Q: The target is a LysR family substrate-binding domain-containing protein from Bacillaceae, possibly just one domain of it: MAKYCGLEYKTLWTQPHCIILHQDHPLADRTSINISELAHDSFVMLDREEAPPGYDLLLAACSNHGFSPNLVSTALRIEAVYIMVDAEIGITILPKYLQLYAPPTLRFINIEGDDLAIDVLASWKKINKNPSLSLFIEELEMLHSLINN

The starting binder is a nanobody: QVQLVETGGGLVQTGGSLRLSCKASGRPIKDFGMGWFRQAPGKERDFVAKIMLSGINKTYADSVKGRFTISRDNASNMVYLLMNNLKPEDTAVYYCAASERYGLLYTGAEEFDYWGQGTQVTVSS

In silico complex, binder last:
């Protein structure tokens, strides 16, 4: 695959995913869940156009655990995904920080292992023409550290 | 492996009411989405109602909405269908069904894995 010339990237942090399901789901009291245990669940997700890396990562993770997820619906907004999970239409997998926006009937379960994490990246041209870019990146990293403490 | 047995069918006049019961055994229903289907002679099984694990999320076929009520009692391993204002077109064999797949957006019979033997409901004019 050809790389993008002239761009630099910095991983700001890595966001783990979690499994989001209704409090009455059979696995709702678990501390962690292996992806393979979800082979018989229906999935609802953000539309691929809204979250391409997370969408593709989920499909790959399910494939690596021996199944294709039964994807029954997608939505353009996180609130709609949560409504569908609350209606017991399916489960979802999203970055852990999104739990701040979820209804209280939903449970957020850790994924066994670490293979579902999304790197949050900043990218810029290789020659930085904006002197404020470094300060902006430092502010993002500091803010992320404060939120996760 | 869950076994489902329907009871409560019978003959009733138009405008009458019946309550169907579905007793599950082998496994607790708390782990299943549950549904009712019906089949008139010469027709395919048609969706009637479903109820999700919480007991709150319910879906009804348009033809029964407002007249039928599905409920579940996980402690007794029972599912119910209260049928009010019955019409001759409600005449059918009624089946209780359970789905092992968590999450049911669709209401087709193929979404359900376990079925009861059925109970006849006949609505006379």

Where do they meet?

A: On a patch made mostly of target loops: Asp24 to Pro26, His40 to Ser42, Asn70, Val72 and Glu88 to Gly90, with Ala87 in a helix and His22 and Ile91 in strands. The nanobody reaches it mainly through CDR2 and CDR3. Numbering is sequential along each chain, not by an antibody scheme. All structures and effects of sequence changes here are inferred from computer models, not measured.

Q: The starting design is the first baseline. Its Met52, in CDR2, rests against target Glu88. True or false: M52L is predicted to strengthen binding.

A: False; predicted binding gets much weaker, and no reliable pose emerges. Leucine is also hydrophobic, but its branch may not fit where slender, flexible methionine does.

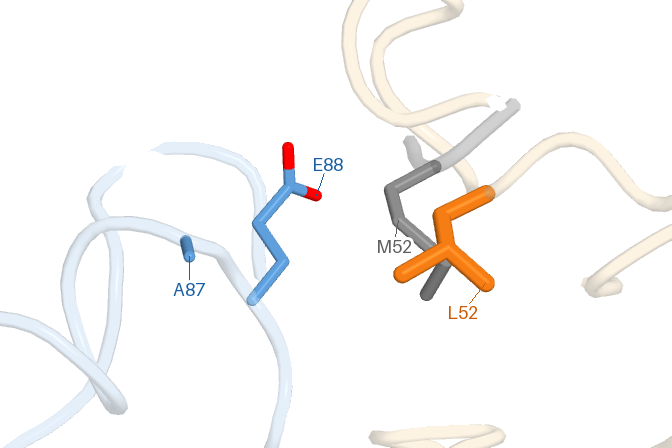
M52L beside target Ala87 and Glu88, with the old side chain gray, the new one orange and target residues blue. Dashes in these pictures mark polar contacts in a single prediction; only those that persist from model to model count as bonds in the text.

Q: Binder Leu104, in CDR3, only grazes target Glu88 and Ile89. How's predicted binding affected by L104A?

A: Negatively, by a wide margin, and the nanobody's placement becomes uncertain. Such light contact hardly explains that; perhaps leucine supports the shape of CDR3.

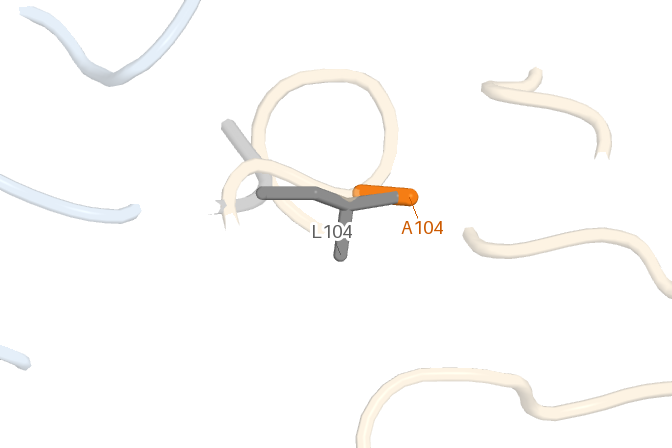
L104A overlaid on the baseline pose, with no target residue near enough to draw.

Q: Binder Ser54, in CDR2, sits against target Asp24 and hydrogen-bonds to Glu88 through both backbone and side chain. Assess whether S54L is likely to gain or lose affinity.

A: Likely to lose a great deal, with no dependable binding arrangement. Leucine removes the hydroxyl and probably pushes nonpolar bulk between acidic groups.

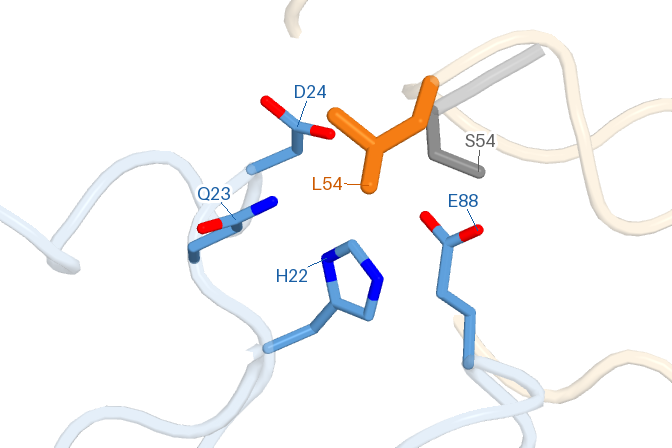
S54L overlaid on the baseline pose, near target His22, Asp24 and Glu88.

Q: Back to binder Met52, against target Glu88. Tell me plainly whether M52Y is expected to help or harm binding.

A: Harm, severely; the model cannot place the nanobody with confidence. Like leucine's branch, a rigid ring may be the wrong shape for this space.

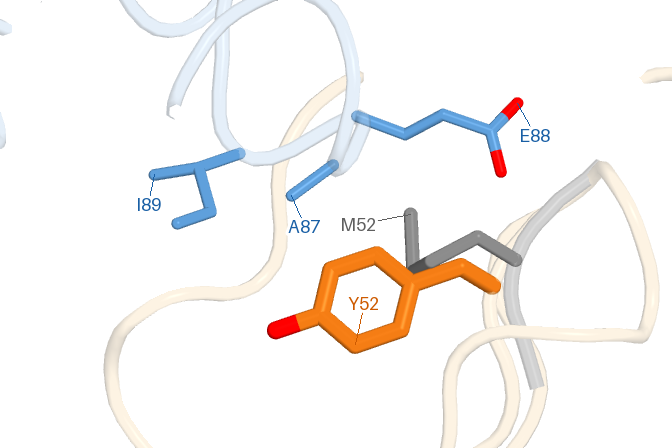
M52Y beside target Ala87, Glu88 and Ile89.

Q: Binder Arg101, in CDR3, leans on target Asn70. True or false: R101S improves modelled binding.

A: False; modelled binding falls sharply and the pose is in doubt. Serine lacks arginine's reach and its positive charge, which may suit a site with several acidic residues.

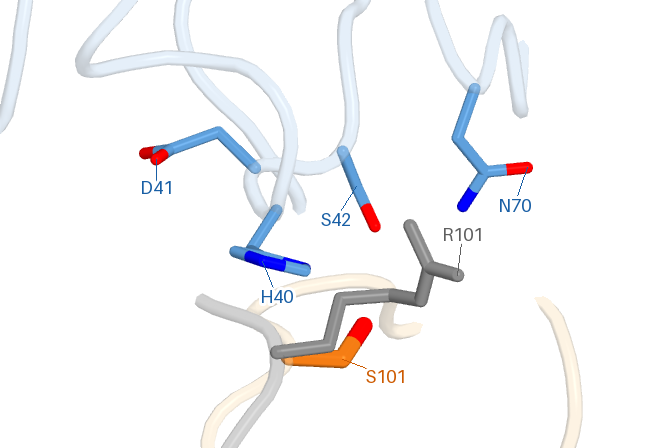
R101S overlaid on the baseline pose, near target His40, Asp41, Ser42 and Asn70.

Q: Binder Tyr102, in CDR3, nestles against target His25, Glu88, Gly90 and Ile91, while its backbone hydrogen-bonds to His40 and Ser42. What does Y102F do to predicted binding?

A: It weakens it greatly, leaving no trustworthy pose. Only the hydroxyl is removed, so that group seems to matter, although the starting model shows no hydrogen bond from it.

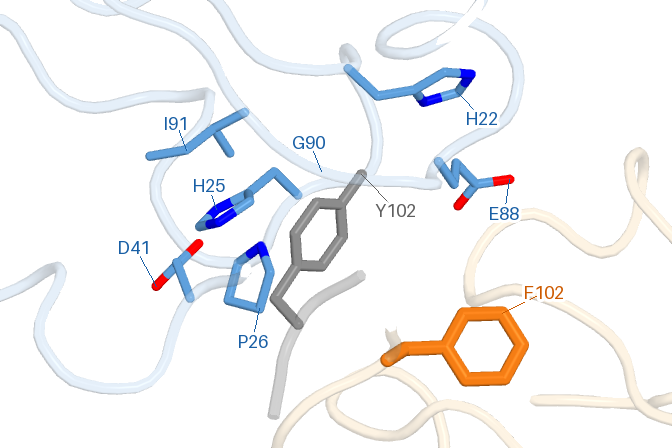
Y102F overlaid on the baseline pose, among target His25, Glu88, Gly90 and Ile91.

Q: Take binder Leu104 again, brushing target Glu88 and Ile89. Is L104I likely to gain or lose affinity?

A: Likely to lose heavily, with no convincing complex. Isoleucine is the same size but branches next to the backbone. Together with alanine, this suggests the loop needs leucine's shape as well as its bulk.

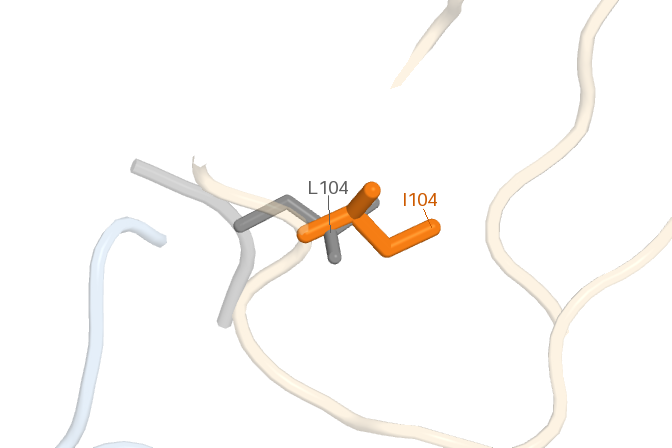
L104I, with no target residue near enough to draw.

Q: Binder Arg101 lies against target Asn70. Plainly, does R101H help or harm in the prediction?

A: It harms binding badly, and the docking becomes unreliable. Histidine is shorter and mostly neutral, so, like serine, it may lack the needed length or charge.

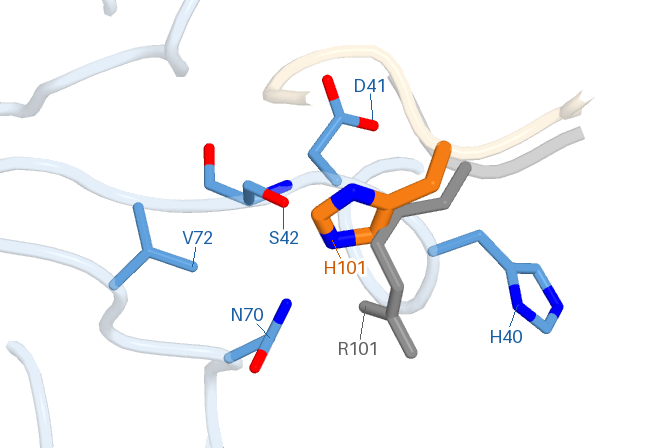
R101H overlaid on the baseline pose, near target Asp41, Ser42, Asn70 and Val72.

Q: Binder Gly103, in CDR3, makes a backbone hydrogen bond to target Ser42. True or false: G103Y strengthens computed binding.

A: False; computed binding is far weaker, with no settled pose. Glycine allows close approach and unusual backbone angles, and a tyrosine could interfere with either.

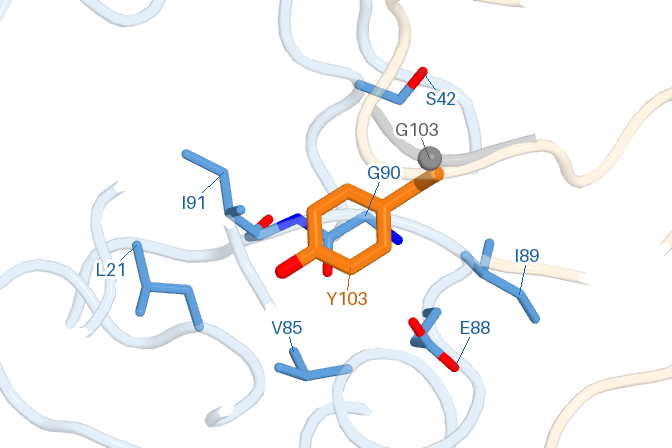
G103Y overlaid on the baseline pose, near target Ser42, Glu88, Ile89 and Ile91.

Q: Binder Tyr102 has its ring against target His25, Glu88, Gly90 and Ile91, and its backbone bonded to His40 and Ser42. How's predicted binding affected by Y102A?

A: Very negatively; no credible pose remains. Alanine could still offer the backbone bonds, but these seem insufficient. With phenylalanine also falling short, the site appears to favor the complete tyrosine.

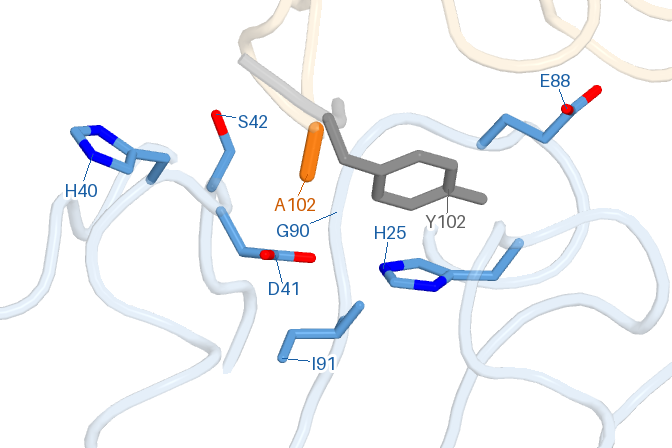
Y102A overlaid on the baseline pose, among target His25, His40, Ser42, Glu88 and Ile91.

Q: Binder Asn57, in CDR2, touches target Ala87 and hydrogen-bonds to Glu88 and to the backbone of Asp86 and Ala87. Assess whether N57K is likely to gain or lose affinity.

A: Likely to lose much of it, and the complex is poorly defined. A positive charge near acidic residues looks attractive, but lysine may be too long to sit against this stretch of backbone.

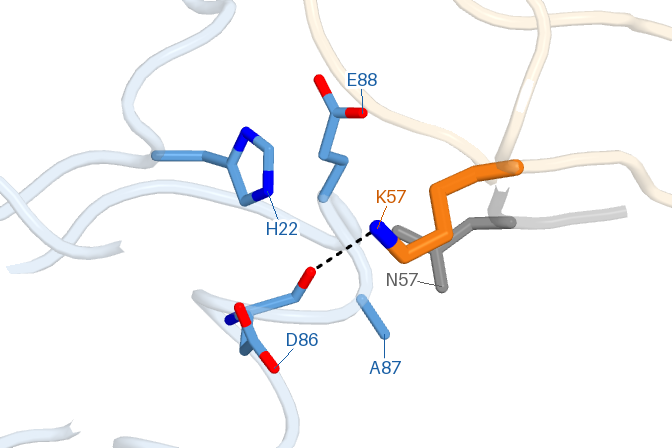
N57K near target His22, Asp86, Ala87 and Glu88.

Q: Stay with binder Asn57 and its bonds to target Asp86, Ala87 and Glu88. Is N57Y expected to help or harm?

A: Harm, and greatly, with no firm placement on the target. Tyrosine and lysine are both larger than asparagine, so crowding is a plausible shared cause.

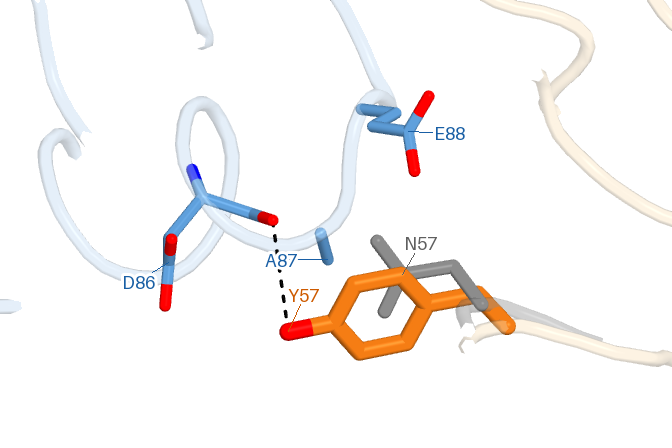
N57Y beside target Asp86, Ala87 and Glu88.

Q: Binder Ser54 touches target Asp24 and hydrogen-bonds to Glu88. True or false: S54N is predicted to strengthen binding.

A: False; predicted binding drops steeply and the pose is unresolved. Asparagine can donate hydrogen bonds, so polarity alone seems inadequate. Like leucine, it may be too large to put in serine's place.

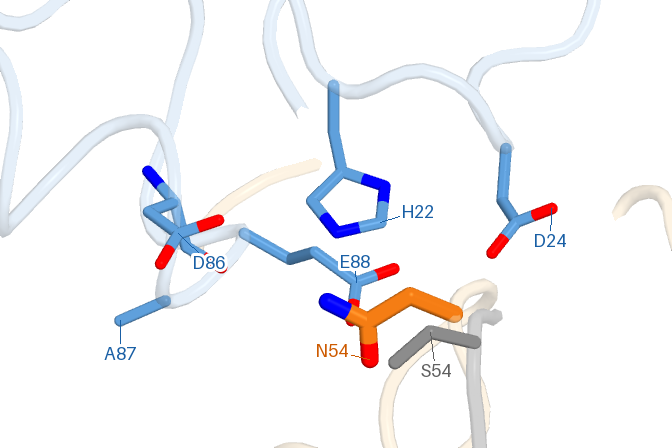
S54N overlaid on the baseline pose, near target His22, Asp24 and Glu88.

Q: Binder Asn57 hydrogen-bonds along target Asp86, Ala87 and Glu88. How's modelled binding affected by N57A?

A: Positively, and this variant becomes the baseline. Ala57 gives up those hydrogen bonds and only skims target Ala87 and Glu88, while the CDR3 contacts shift. Binder Leu104 gains a backbone-to-backbone hydrogen bond with Glu88 and packs against Ile89, and binder Tyr106 meets Asp41. Binder Arg101 leaves Asn70, and binder Tyr102 and Gly103 each lose a backbone bond to Ser42.

A smaller side chain may let the nanobody settle differently, which fits the losses with lysine and tyrosine. Asparagine's hydrogen bonds were apparently dispensable.

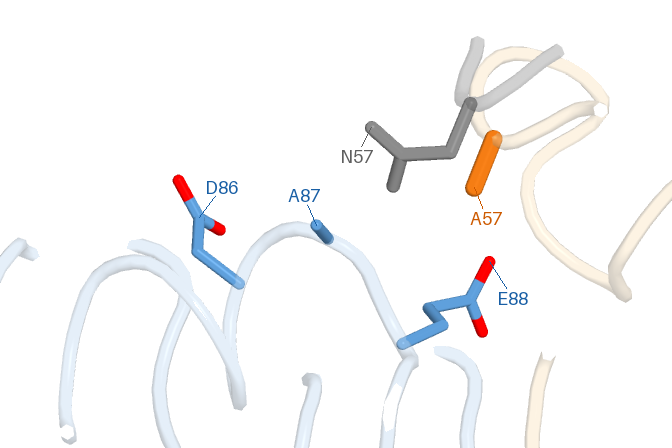
N57A beside target Asp86, Ala87 and Glu88.

Q: With N57A carried forward, binder Leu104 now lies against target Ile89 and bonds to the backbone of Glu88. Is L104I likely to gain or lose affinity here?

A: Likely to lose a lot, as before, with no reliable pose. Branching beside the backbone may distort the loop in either setting, and here that could also disturb the bond to Glu88.

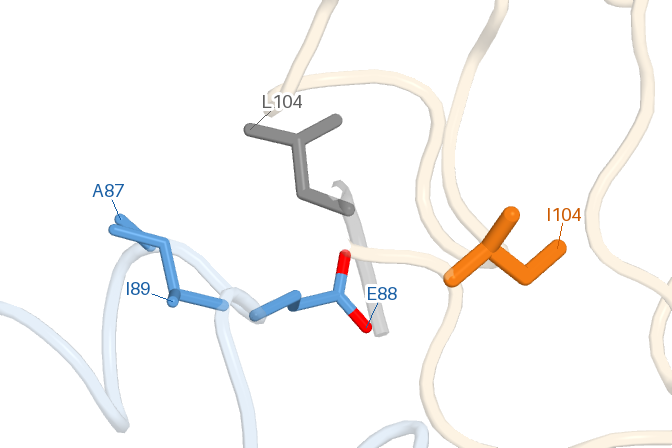
L104I overlaid on the baseline pose, near target Ala87, Glu88 and Ile89.

Q: Binder Met52 still rests on target Glu88 in this baseline. Tell me plainly whether M52H helps or harms predicted binding.

A: It harms it greatly, and the model finds no secure arrangement. Leucine, tyrosine and histidine differ in polarity, but all lack methionine's unbranched, flexible chain, which points to shape.

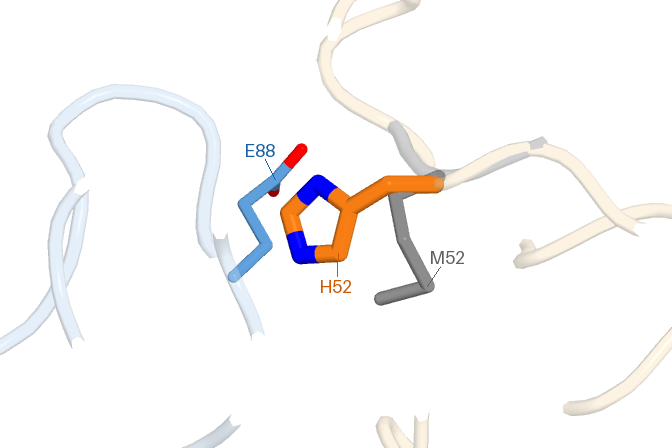
M52H beside target Glu88.

Q: Binder Glu111, in CDR3, has no consistent contact with the target. True or false: E111D strengthens predicted binding.

A: True, predicted binding improves, and E111D joins N57A in the baseline. Asp111 makes no lasting target contact either, so the contacts do not explain the gain. A shorter side chain with the same charge might change how CDR3 is held, but that is conjecture.

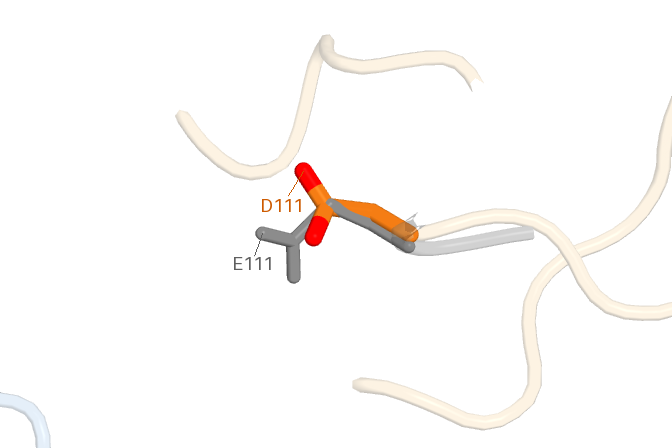
E111D, with no target residue near enough to draw.

Q: Which design comes out best overall?

A: N57A/E111D, predicted to bind far better than the start, with a confidently modelled interface: QVQLVETGGGLVQTGGSLRLSCKASGRPIKDFGMGWFRQAPGKERDFVAKIMLSGIAKTYADSVKGRFTISRDNASNMVYLLMNNLKPEDTAVYYCAASERYGLLYTGAEDFDYWGQGTQVTVSS

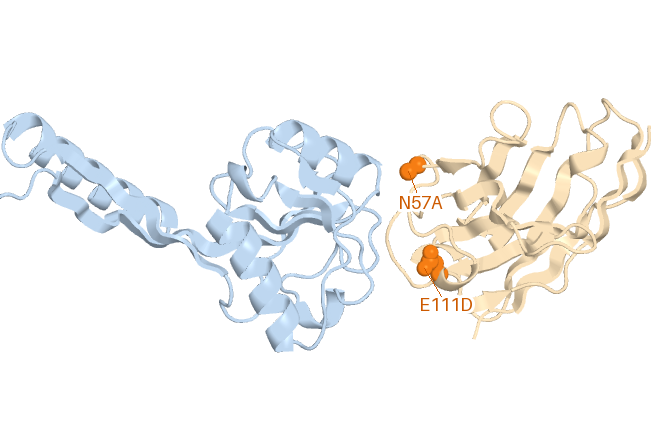
The final complex, with the target pale blue, the binder pale orange and the side chains changed by N57A/E111D as orange spheres.

Q: What does this target want from a binder?

A: The predictions favor a close fit around target Glu88. From CDR2, that means flexible methionine at 52 against it and small serine at 54 hydrogen-bonding to it. Binder Leu53 covers target Asp24 and Pro26, and a small alanine at 57 rests on Ala87.

From CDR3, they favor tyrosine at 102. In the final model it packs among target His25, Asp41, Glu88, Gly90 and Ile91, pairs its backbone with His40 and Ser42, and hydrogen-bonds to Glu88. Leucine at 104 bonds to the Glu88 backbone and joins binder Leu105 against target Ile89. Binder Tyr106 touches target Ser42 and hydrogen-bonds to Asn70. Binder positions 53, 105 and 106 were never varied, so their preferences are unknown.

Away from steady target contact, aspartate is favored over glutamate at binder position 111. Binder Arg101 and Gly103 also seem worth keeping, though they were varied only in the starting design.

The predictions argue against rings or branches at 52, added bulk at 54, 57 or 103, and trimming Tyr102. Even substitutions that look conservative, such as Y102F and L104I, bring large predicted losses.